The binder covers a patch of acylphosphatase where the ends of two helices meet neighbouring strands and both tails of the chain. The patch mixes acidic side chains with hydrophobic ones and exposed backbone. The binder is a nanobody (VHH), numbered sequentially along its chain rather than by an antibody scheme. All structures and binding outcomes here are computer predictions, not measurements.

Target sequence: MALTRVRFRVHGTVQGVSFRAFTQKRATEYGVTGWVQNSPDGRVSPPSSMDNIDQASDTEQVEGEIQGEPDLVQKLLKDVDKGPRHAHVVKLEKSDIETQEDEQSFEIRR

Starting nanobody: QVQLVETGGGLVQPGGSLRLSCTASGFNSGVGLSTWYRQAPGKQRELVAVINPLVDYINYTDSVRGRFTISRDNTKNMVYLQMNSLKPEDTAVYYCNVGRTSSWGQGTQVTVSS

Predicted starting complex, target first:
Amino acid sequence: MALTRVRFRVHGTVQGVSFRAFTQKRATEYGVTGWVQNSPDGRVSPPSSMDNIDQASDTEQVEGEIQGEPDLVQKLLKDVDKGPRHAHVVKLEKSDIETQEDEQSFEIRR
Amino acid sequence: QVQLVETGGGLVQPGGSLRLSCTASGFNSGVGLSTWYRQAPGKQRELVAVINPLVDYINYTDSVRGRFTISRDNTKNMVYLQMNSLKPEDTAVYYCNVGRTSSWGQGTQVTVSS
């Protein structure tokens, strides 16, 4: 039974809804390590804010990496796919990546 | 800062039983994850069993499933591994860990005579 590491990215209405805090809390409870951040590329400065108000706010992104026992990593990925109560997740991308040695915590990054 | 002490190892015959204990001190009480690992000579340390009472999670590596039972007494900061139906391939130094700490104890030797 080996650890697994997953890089993930969620799309939707996922910023400003405590998504990172939600993820960190669940990861800490499961003993899953890694990090989560708001993706800078998912934020667009409104070029003409008038034009942008009619669009669904599903361009926001949250990304991170999670590592732990496969069952617990999958459990956290299910939580992330659902999101906290005020989030609207439209897409979850994920890929397996190489594990890191001696990672001890789950961090919120800026 | 986390201190781990493993006890309960010894020499047993195949088919025998042992119960390992792990005392943990100096760790954050909010961490629920506890693990047992083992390392045979010339091999990498491998995960044996994991328990996380905060999320009702227990799992085992396939070679010990049905023979070993991990448990944890949160009030005493104790982690246990009950090992039944022991086989020579279970011979190793056994280590516990809590919360993914990089600190390790000295381990406890389990030897199953062939």
């Amino acid at each position: 039974m080996a650890l697994t590491r997953v890089r993930f990215r969620v799309h939707g209405t996922v910023q400003g809804v405590s998504f990172r805090a939600f993820t960190q809390k669940r990861a800490t409870e499961y003993g899953v390590t890694g990090w989560v951040q708001n993706s800078p590329d998912g934020r667009v400065s409104p070029p003409s804010s008038m034009d942008n108000i009619d669009q669904a706010s599903d361009t926001e992104q949250v990304e991170g990496e999670i590592q732990g026992e496969p069952d617990l990593v999958q459990k956290l990925l299910k939580d992330v796919d659902k999101g906290p109560r005020h989030a609207h997740v439209v897409k979850l991308e994920k890929s397996d990546i190489e594990t890191q040695e001696d990672e001890q915590s789950f961090e919120i990054r800026r | 800062q986390v201190q781990l002490v493993e006890t309960g190892g010894g020499l047993v015959q195949p088919g025998g039983s042992l119960r390992l204990s792990c005392t943990a001190s100096g760790f954050n009480s909010g961490v629920g994850l506890s693990t047992w690992y083992r390392q045979a000579p010339g091999k990498q340390r491998e995960l044996v069993a994991v328990i996380n009472p905060l999320v009702d999670y227990i799992n085992y590596t396939d070679s010990v499933r049905g023979r070993f039972t991990i448990s944890r007494d949160n009030t005493k900061n104790m982690v246990y591994l009950q090992m039944n139906s022991l086989k020579p391939e279970d011979t190793a130094v056994y280590y516990c860990n809590v919360g993914r700490t990089s600190s390790w104890g000295q381990g406890t030797q389990v030897t199953v005579s062939s």

At the outset, the nanobody's CDR2 loop lies against target Glu29, Tyr30, Glu69, Asp71 and Leu72, and reaches target Met1 alongside the framework. CDR1 touches target Gly31. In CDR3, Arg100 forms a salt bridge with target Glu69, and Ser102 hydrogen-bonds to target Gln104. Every swap is in the nanobody, and each variant is built on and compared with the current lead, the best design so far.

## Positions 55 and 102

Val55Asn + Ser102Lys is predicted to weaken binding greatly. Val55 had rested on target Tyr30 and Ser102 had bonded to target Gln104, but the variant finds no reliable binding position. Polar asparagine may suit the aromatic ring poorly, though the lysine could equally be responsible.

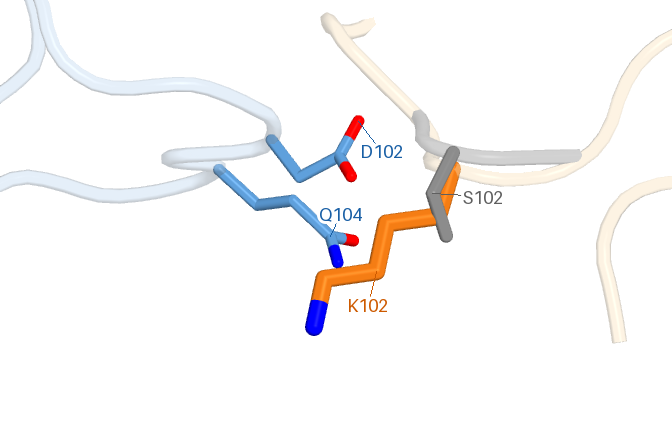
Ser102Lys on the earlier pose near target Asp102 and Gln104, with the old side chain gray, the new one orange and target residues blue. Each close-up shows one of several predicted models, with close polar atoms joined by dashes; the description keeps to bonds found in a majority of the models.

## Position 52

With Asn52Val, predicted affinity is higher. The CDR2 asparagine hydrogen-bonded to the backbone of target Glu29 and Tyr30, whereas valine sits against target Leu72. In CDR1, Gly32 gains a backbone bond to target Glu29 and Leu33 meets target Tyr30. A compact hydrophobic group seems to suit this spot, with CDR1 taking over some of the hydrogen bonding. This variant becomes the current lead.

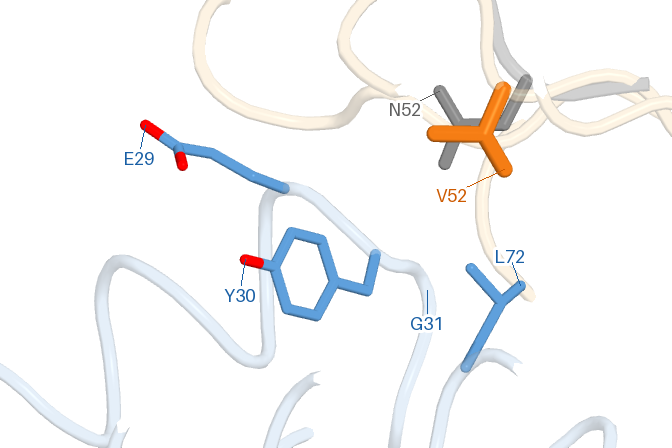
Asn52Val beside target Glu29, Tyr30, Gly31 and Leu72.

## Positions 32 and 54

Gly32Arg + Leu54Tyr gives a much lower predicted affinity. Both original residues met target Glu29, glycine through its backbone and leucine through its side chain. No dependable complex emerges with the larger pair, perhaps because they crowd the end of the helix.

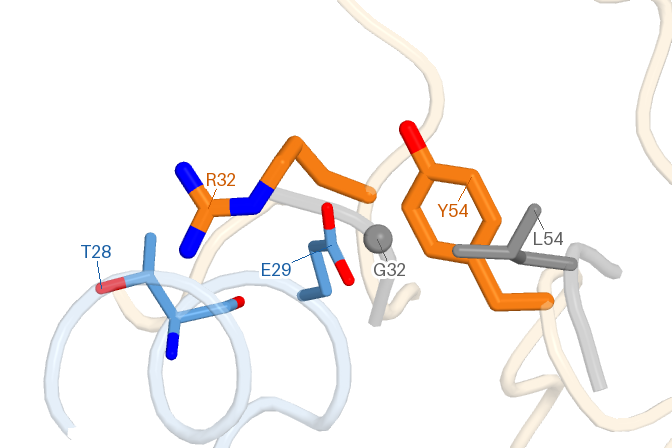
Gly32Arg + Leu54Tyr on the earlier pose near target Thr28 and Glu29.

## Positions 32 and 55

Gly32Tyr + Val55Ser is expected to weaken binding sharply. Gly32 had bonded to the backbone of target Glu29, and Val55 lay against target Tyr30 and Lys75. The variant's placement is uncertain; either a ring obstructing the backbone approach or the loss of valine's hydrophobic surface could explain it.

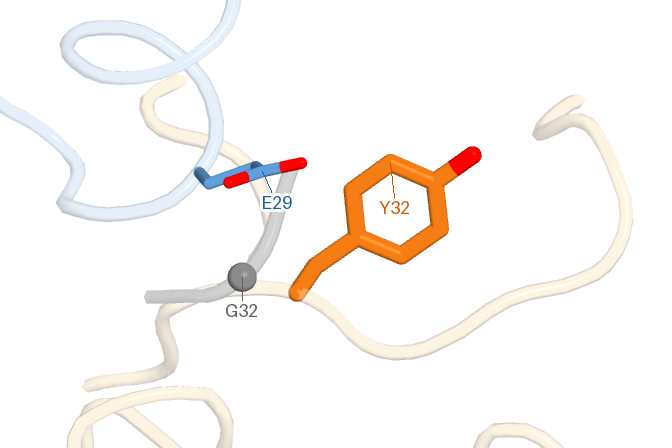
Gly32Tyr on the earlier pose near target Glu29.

## Position 54

For Leu54Trp, predicted affinity is far lower. Leucine leaned on target Glu29, and with tryptophan the nanobody has no convincing docked position. This swap acts alone, so a large, rigid ring is probably hard to accommodate here in this lead.

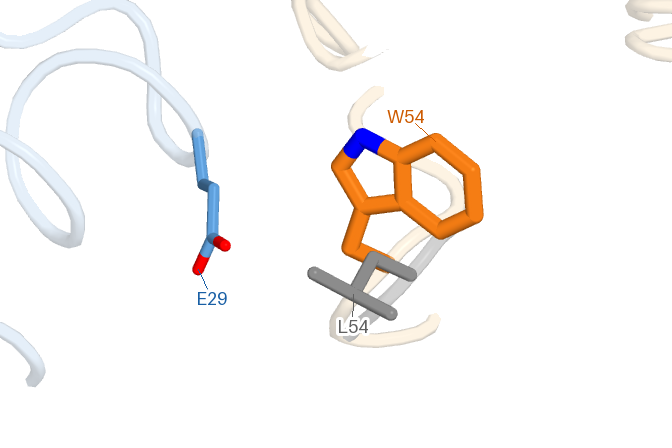
Leu54Trp on the earlier pose near target Glu29.

## Positions 57 and 100

Tyr57Thr + Arg100Gly is predicted to weaken binding severely. Tyr57 covered target Asp71 and Leu72, while Arg100 bonded to the backbone of target Gly31 and touched target Thr33 and Gln104. Shrinking both plausibly removes too much contact surface, and no credible arrangement remains.

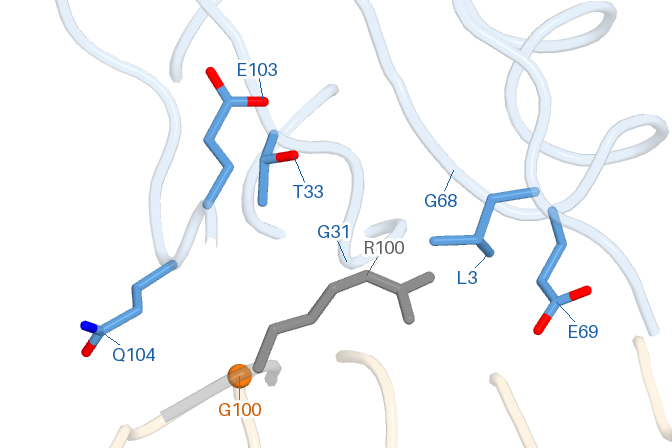
Arg100Gly on the earlier pose near target Gly31, Thr33 and Gln104.

## Positions 54 and 57

Under Leu54Ser + Tyr57Arg, predicted affinity is much lower. The swaps remove leucine from target Glu29 and the ring from target Asp71 and Leu72, leaving the complex poorly defined. Offering a positive charge to this acidic region apparently does not make up for the lost packing.

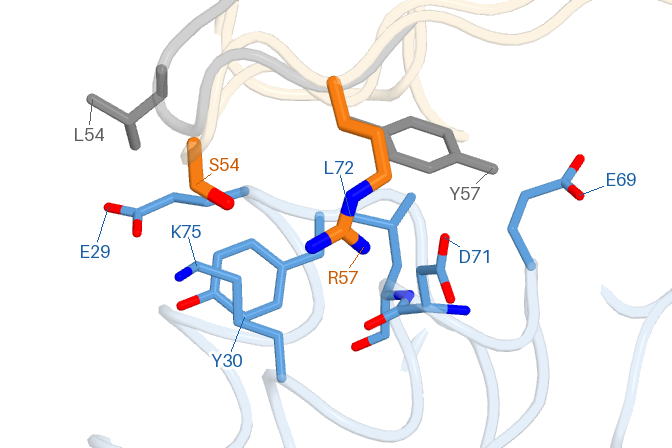
Leu54Ser + Tyr57Arg on the earlier pose near target Glu29, Asp71 and Leu72.

## Positions 34 and 101

Ser34Met + Thr101Ser is predicted to strengthen binding. Position 34 has no lasting contact before or after, and position 101 loses a faint touch on target Gln104. The nanobody's Leu33 trades its contact with target Tyr30 for a backbone bond to target Glu29. The swapped residues' own contacts do not explain the gain, which may be indirect. Both swaps enter the current lead.

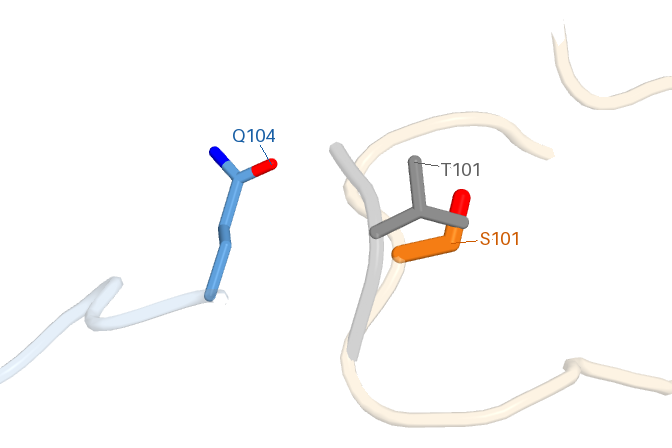
Thr101Ser near target Gln104.

## Positions 54 and 100

With Leu54Lys + Arg100Phe, predicted affinity is far higher. Lysine rests on target Glu29, as leucine did. Phenylalanine gives up arginine's contacts with target Gly31, Thr33 and Gln104, settles among target Leu3, Gln67, Gly68 and Thr99, and forms a backbone bond with target Asp102.

The nanobody shifts as a result. CDR1 releases target Glu29 and Gly31, its Leu33 moves onto target Leu3 and Gly68, and framework Leu47 reaches target Ala2. The new hydrophobic cluster is a likely source of the gain, although this variant cannot separate the swaps. Both are carried forward in the current lead.

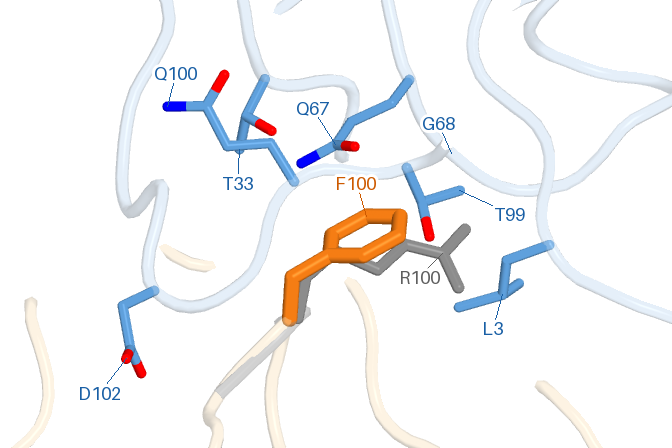
Arg100Phe among target Leu3, Gln67, Gly68, Thr99 and Asp102, with the old binder laid onto the new pose.

## Positions 32 and 52

Gly32Ala + Val52Ile is predicted to weaken binding substantially. Alanine only grazes target Gly31, like glycine before it. Isoleucine keeps target Leu72 but loses target Tyr30, which the nanobody's Val55 also leaves. Each swap adds just one carbon, suggesting a tight fit at one site or both.

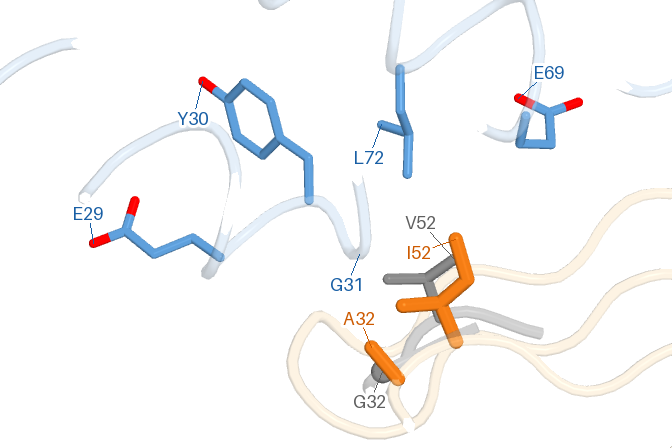
Gly32Ala + Val52Ile near target Tyr30, Gly31 and Leu72.

## Positions 100 and 102

Phe100Trp + Ser102Gly lowers predicted affinity. Tryptophan retains only target Leu3 from phenylalanine's site and bonds to the backbone of target Gly31. Glycine abandons serine's contacts with target Glu101 and Asp102 for a backbone bond to target Gln104. The nanobody slides back, returning CDR1 to target Glu29, perhaps because the larger ring does not fit.

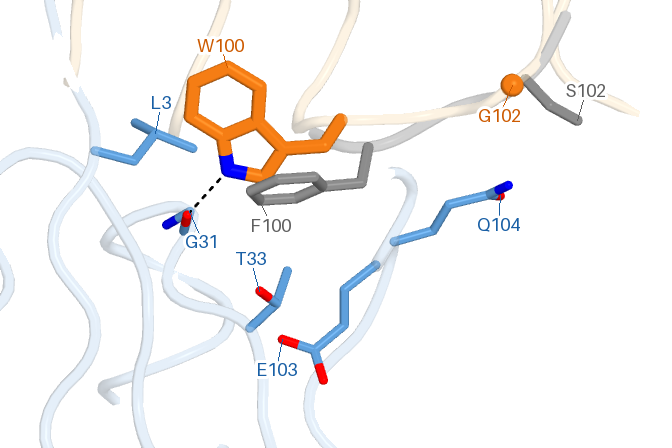
Phe100Trp + Ser102Gly near target Leu3, Gly31 and Gln104, with the old binder laid onto the new pose.

## Position 100

Phe100Tyr is predicted to weaken binding markedly. Tyrosine touches only target Leu3, losing target Gln67, Gly68, Thr99 and Asp102. The nanobody moves, and its Leu33 leaves the cluster for target Tyr30 and Gly31. A hydroxyl is the sole difference, so the site probably lacks either room or a bonding partner for it.

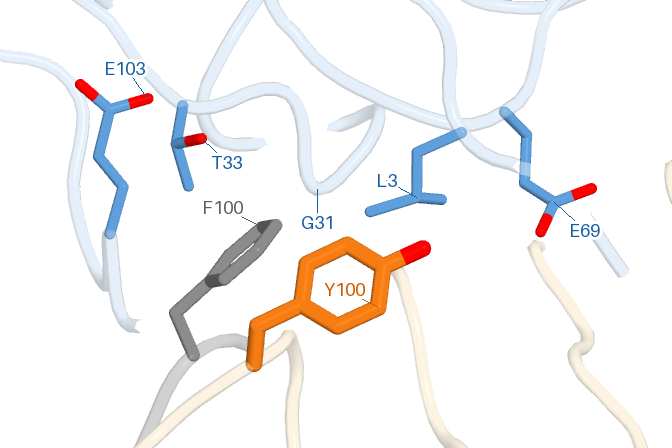
Phe100Tyr near target Leu3, Gly31 and Thr33, with the old binder laid onto the new pose.

## Positions 57 and 101

After Tyr57Phe + Ser101Val, predicted affinity is essentially unchanged. Phenylalanine loses tyrosine's hydrogen bonds to target Glu69 and Asp71 but still lies against both and against target Leu72. Position 101 merely brushes target Asp102 either way. The ring at 57 seems to matter more than its hydroxyl, and the current lead stays.

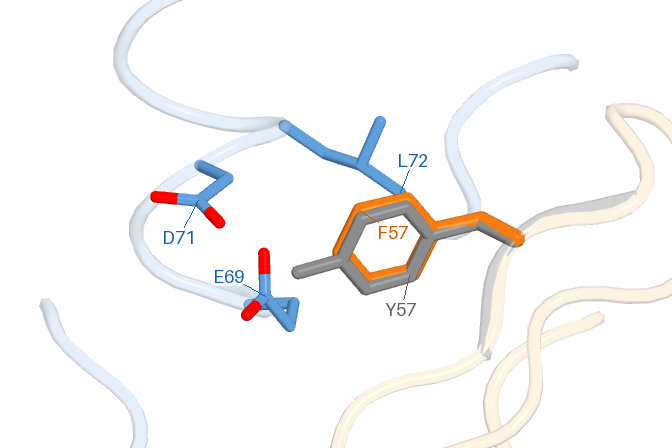
Tyr57Phe against target Glu69, Asp71 and Leu72.

## Positions 54 and 100

Lys54Ala + Phe100Arg is expected to weaken binding. Alanine scarcely reaches target Glu29, where lysine had rested. Arginine returns to target Gly31, Thr33 and Gln104, and CDR1 regains its backbone bonds to target Glu29. These apparently do not repay the lost packing around target Leu3, though the shortened position 54 may also contribute.

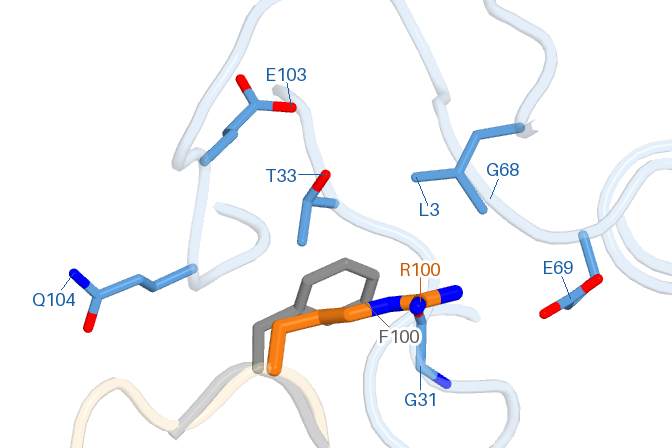
Phe100Arg near target Leu3, Gly31, Thr33 and Gln104, with the old binder laid onto the new pose.

## Positions 28 and 102

With Asn28Thr + Ser102Leu, predicted affinity is lower. The CDR1 threonine does not keep asparagine's contact with target Gln104. Leucine lies against target Glu101 and Asp102 but loses serine's hydrogen bonds to the latter. This acidic stretch may prefer a small polar partner, although either loss could count.

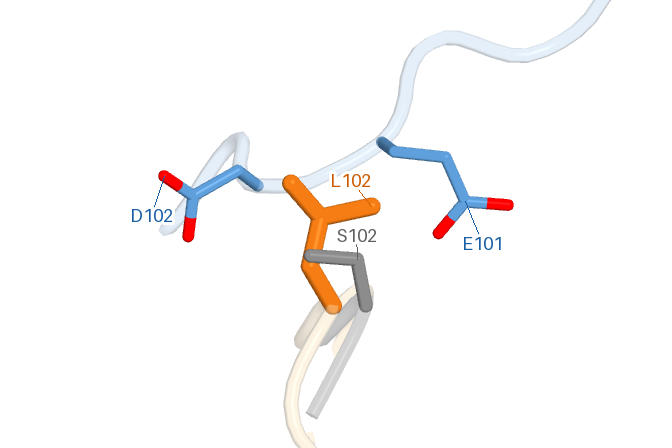
Ser102Leu beside target Glu101 and Asp102.

## Positions 54 and 100

Lys54Tyr + Phe100His brings a steep drop in predicted affinity. Tyrosine makes less contact with target Glu29 than lysine did. Histidine leaves phenylalanine's site for target Gly31 and Thr33, and the nanobody's Leu33 loses target Leu3 and Gly68. This more polar ring seems unable to sustain the cluster, though the tyrosine may share the cost.

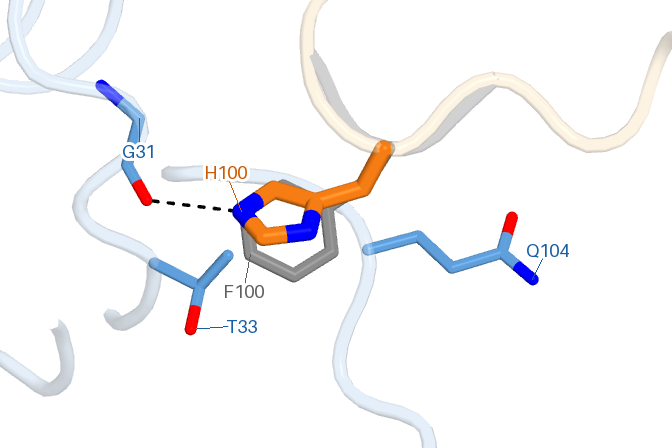
Phe100His near target Gly31, Thr33 and Gln104, with the old binder laid onto the new pose.

## Positions 57 and 59

Tyr57Arg + Asn59His is predicted to weaken binding considerably. Arginine forms a salt bridge with target Glu69 and keeps target Leu72, but loses target Asp71. Histidine stays on target Met1 without asparagine's bond to target Glu69. The nanobody's Leu33 and Leu47 also leave target Leu3, and Val50 leaves target Met1. The charge pair appears a poor exchange for this packing.

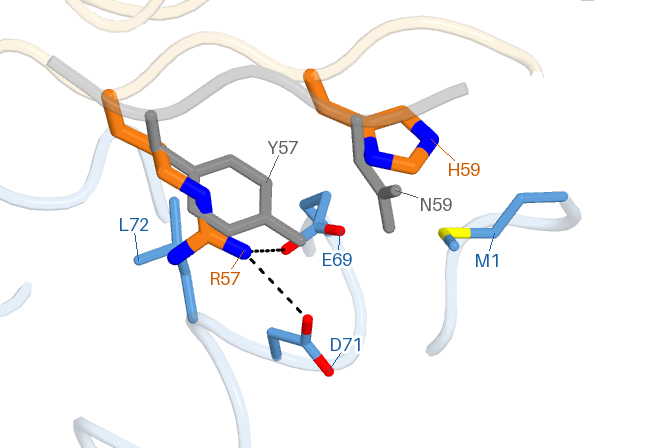
Tyr57Arg + Asn59His near target Met1, Glu69, Asp71 and Leu72.

## Positions 32 and 100

For Gly32Asn + Phe100Arg, predicted affinity is much lower. Where glycine skimmed target Gly31, asparagine contacts target Glu29 and bonds to its backbone. Arginine again takes up target Gly31, Thr33 and Gln104, and the nanobody shifts away from target Leu3. Even a new salt bridge between Lys54 and target Glu29 does not seem to compensate.

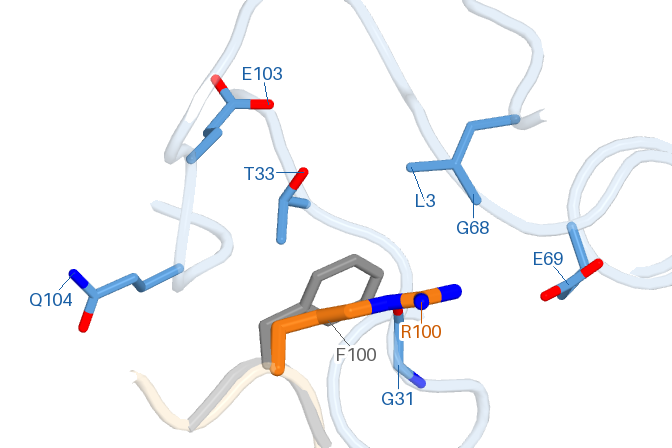
Phe100Arg near target Leu3, Gly31, Thr33 and Gln104, with the old binder laid onto the new pose.

## Positions 31 and 101

Val31Ala + Ser101Thr leaves predicted affinity about the same. Alanine drops valine's contact with target Gln104, and threonine, like serine, hardly meets target Asp102. Both positions look peripheral, and the current lead is retained.

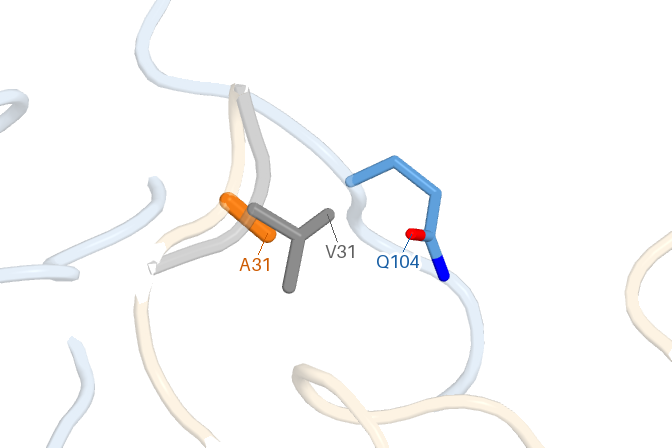
Val31Ala near target Gln104.

## What the target wants

The best design is the lead established by Leu54Lys + Arg100Phe, and it carries Ser34Met + Asn52Val + Leu54Lys + Arg100Phe + Thr101Ser. Its interface is modelled with confidence, and its predicted affinity is far higher than that of the start.

Final nanobody: QVQLVETGGGLVQPGGSLRLSCTASGFNSGVGLMTWYRQAPGKQRELVAVIVPKVDYINYTDSVRGRFTISRDNTKNMVYLQMNSLKPEDTAVYYCNVGFSSSWGQGTQVTVSS

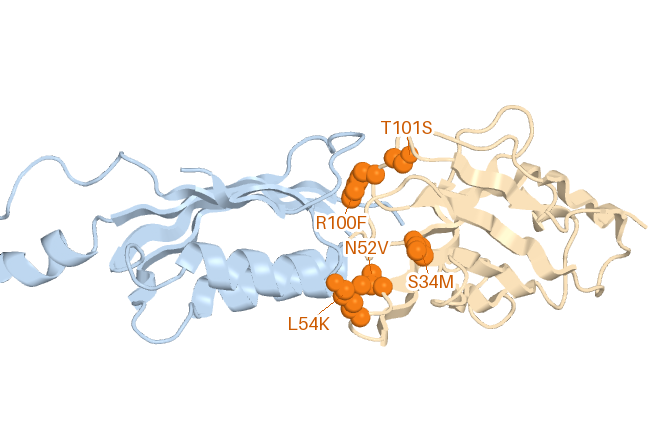
The final complex, with the target pale blue, the binder pale orange and side chains that differ from the start as orange spheres.

The predictions favor two regions of close packing. In one, the nanobody's Phe100, Leu33 and Leu47 gather around target Leu3, with phenylalanine also reaching target Gln67, Gly68 and Thr99. In the other, Val52 and Val55 cover target Tyr30 and Leu72, while a ring at 57, tyrosine or phenylalanine, spans target Glu69, Asp71 and Leu72. Around these, the favored design keeps Lys54 on target Glu29 and small polar residues at 59 and 102, bonding to target Glu69 and Asp102 respectively. Nanobody positions 31 and 101 appear tolerant of small changes.

The clearest swaps to avoid are tyrosine at 100 and tryptophan at 54, each predicted to weaken binding on its own. Paired swaps also argue, less directly, against replacing Gly32, enlarging Val52, making 55 polar, removing the ring at 57, or putting tryptophan, histidine or arginine in place of Phe100. Despite the acidic surface, the predictions favor closely fitted hydrophobic side chains over salt bridges gained at the expense of packing.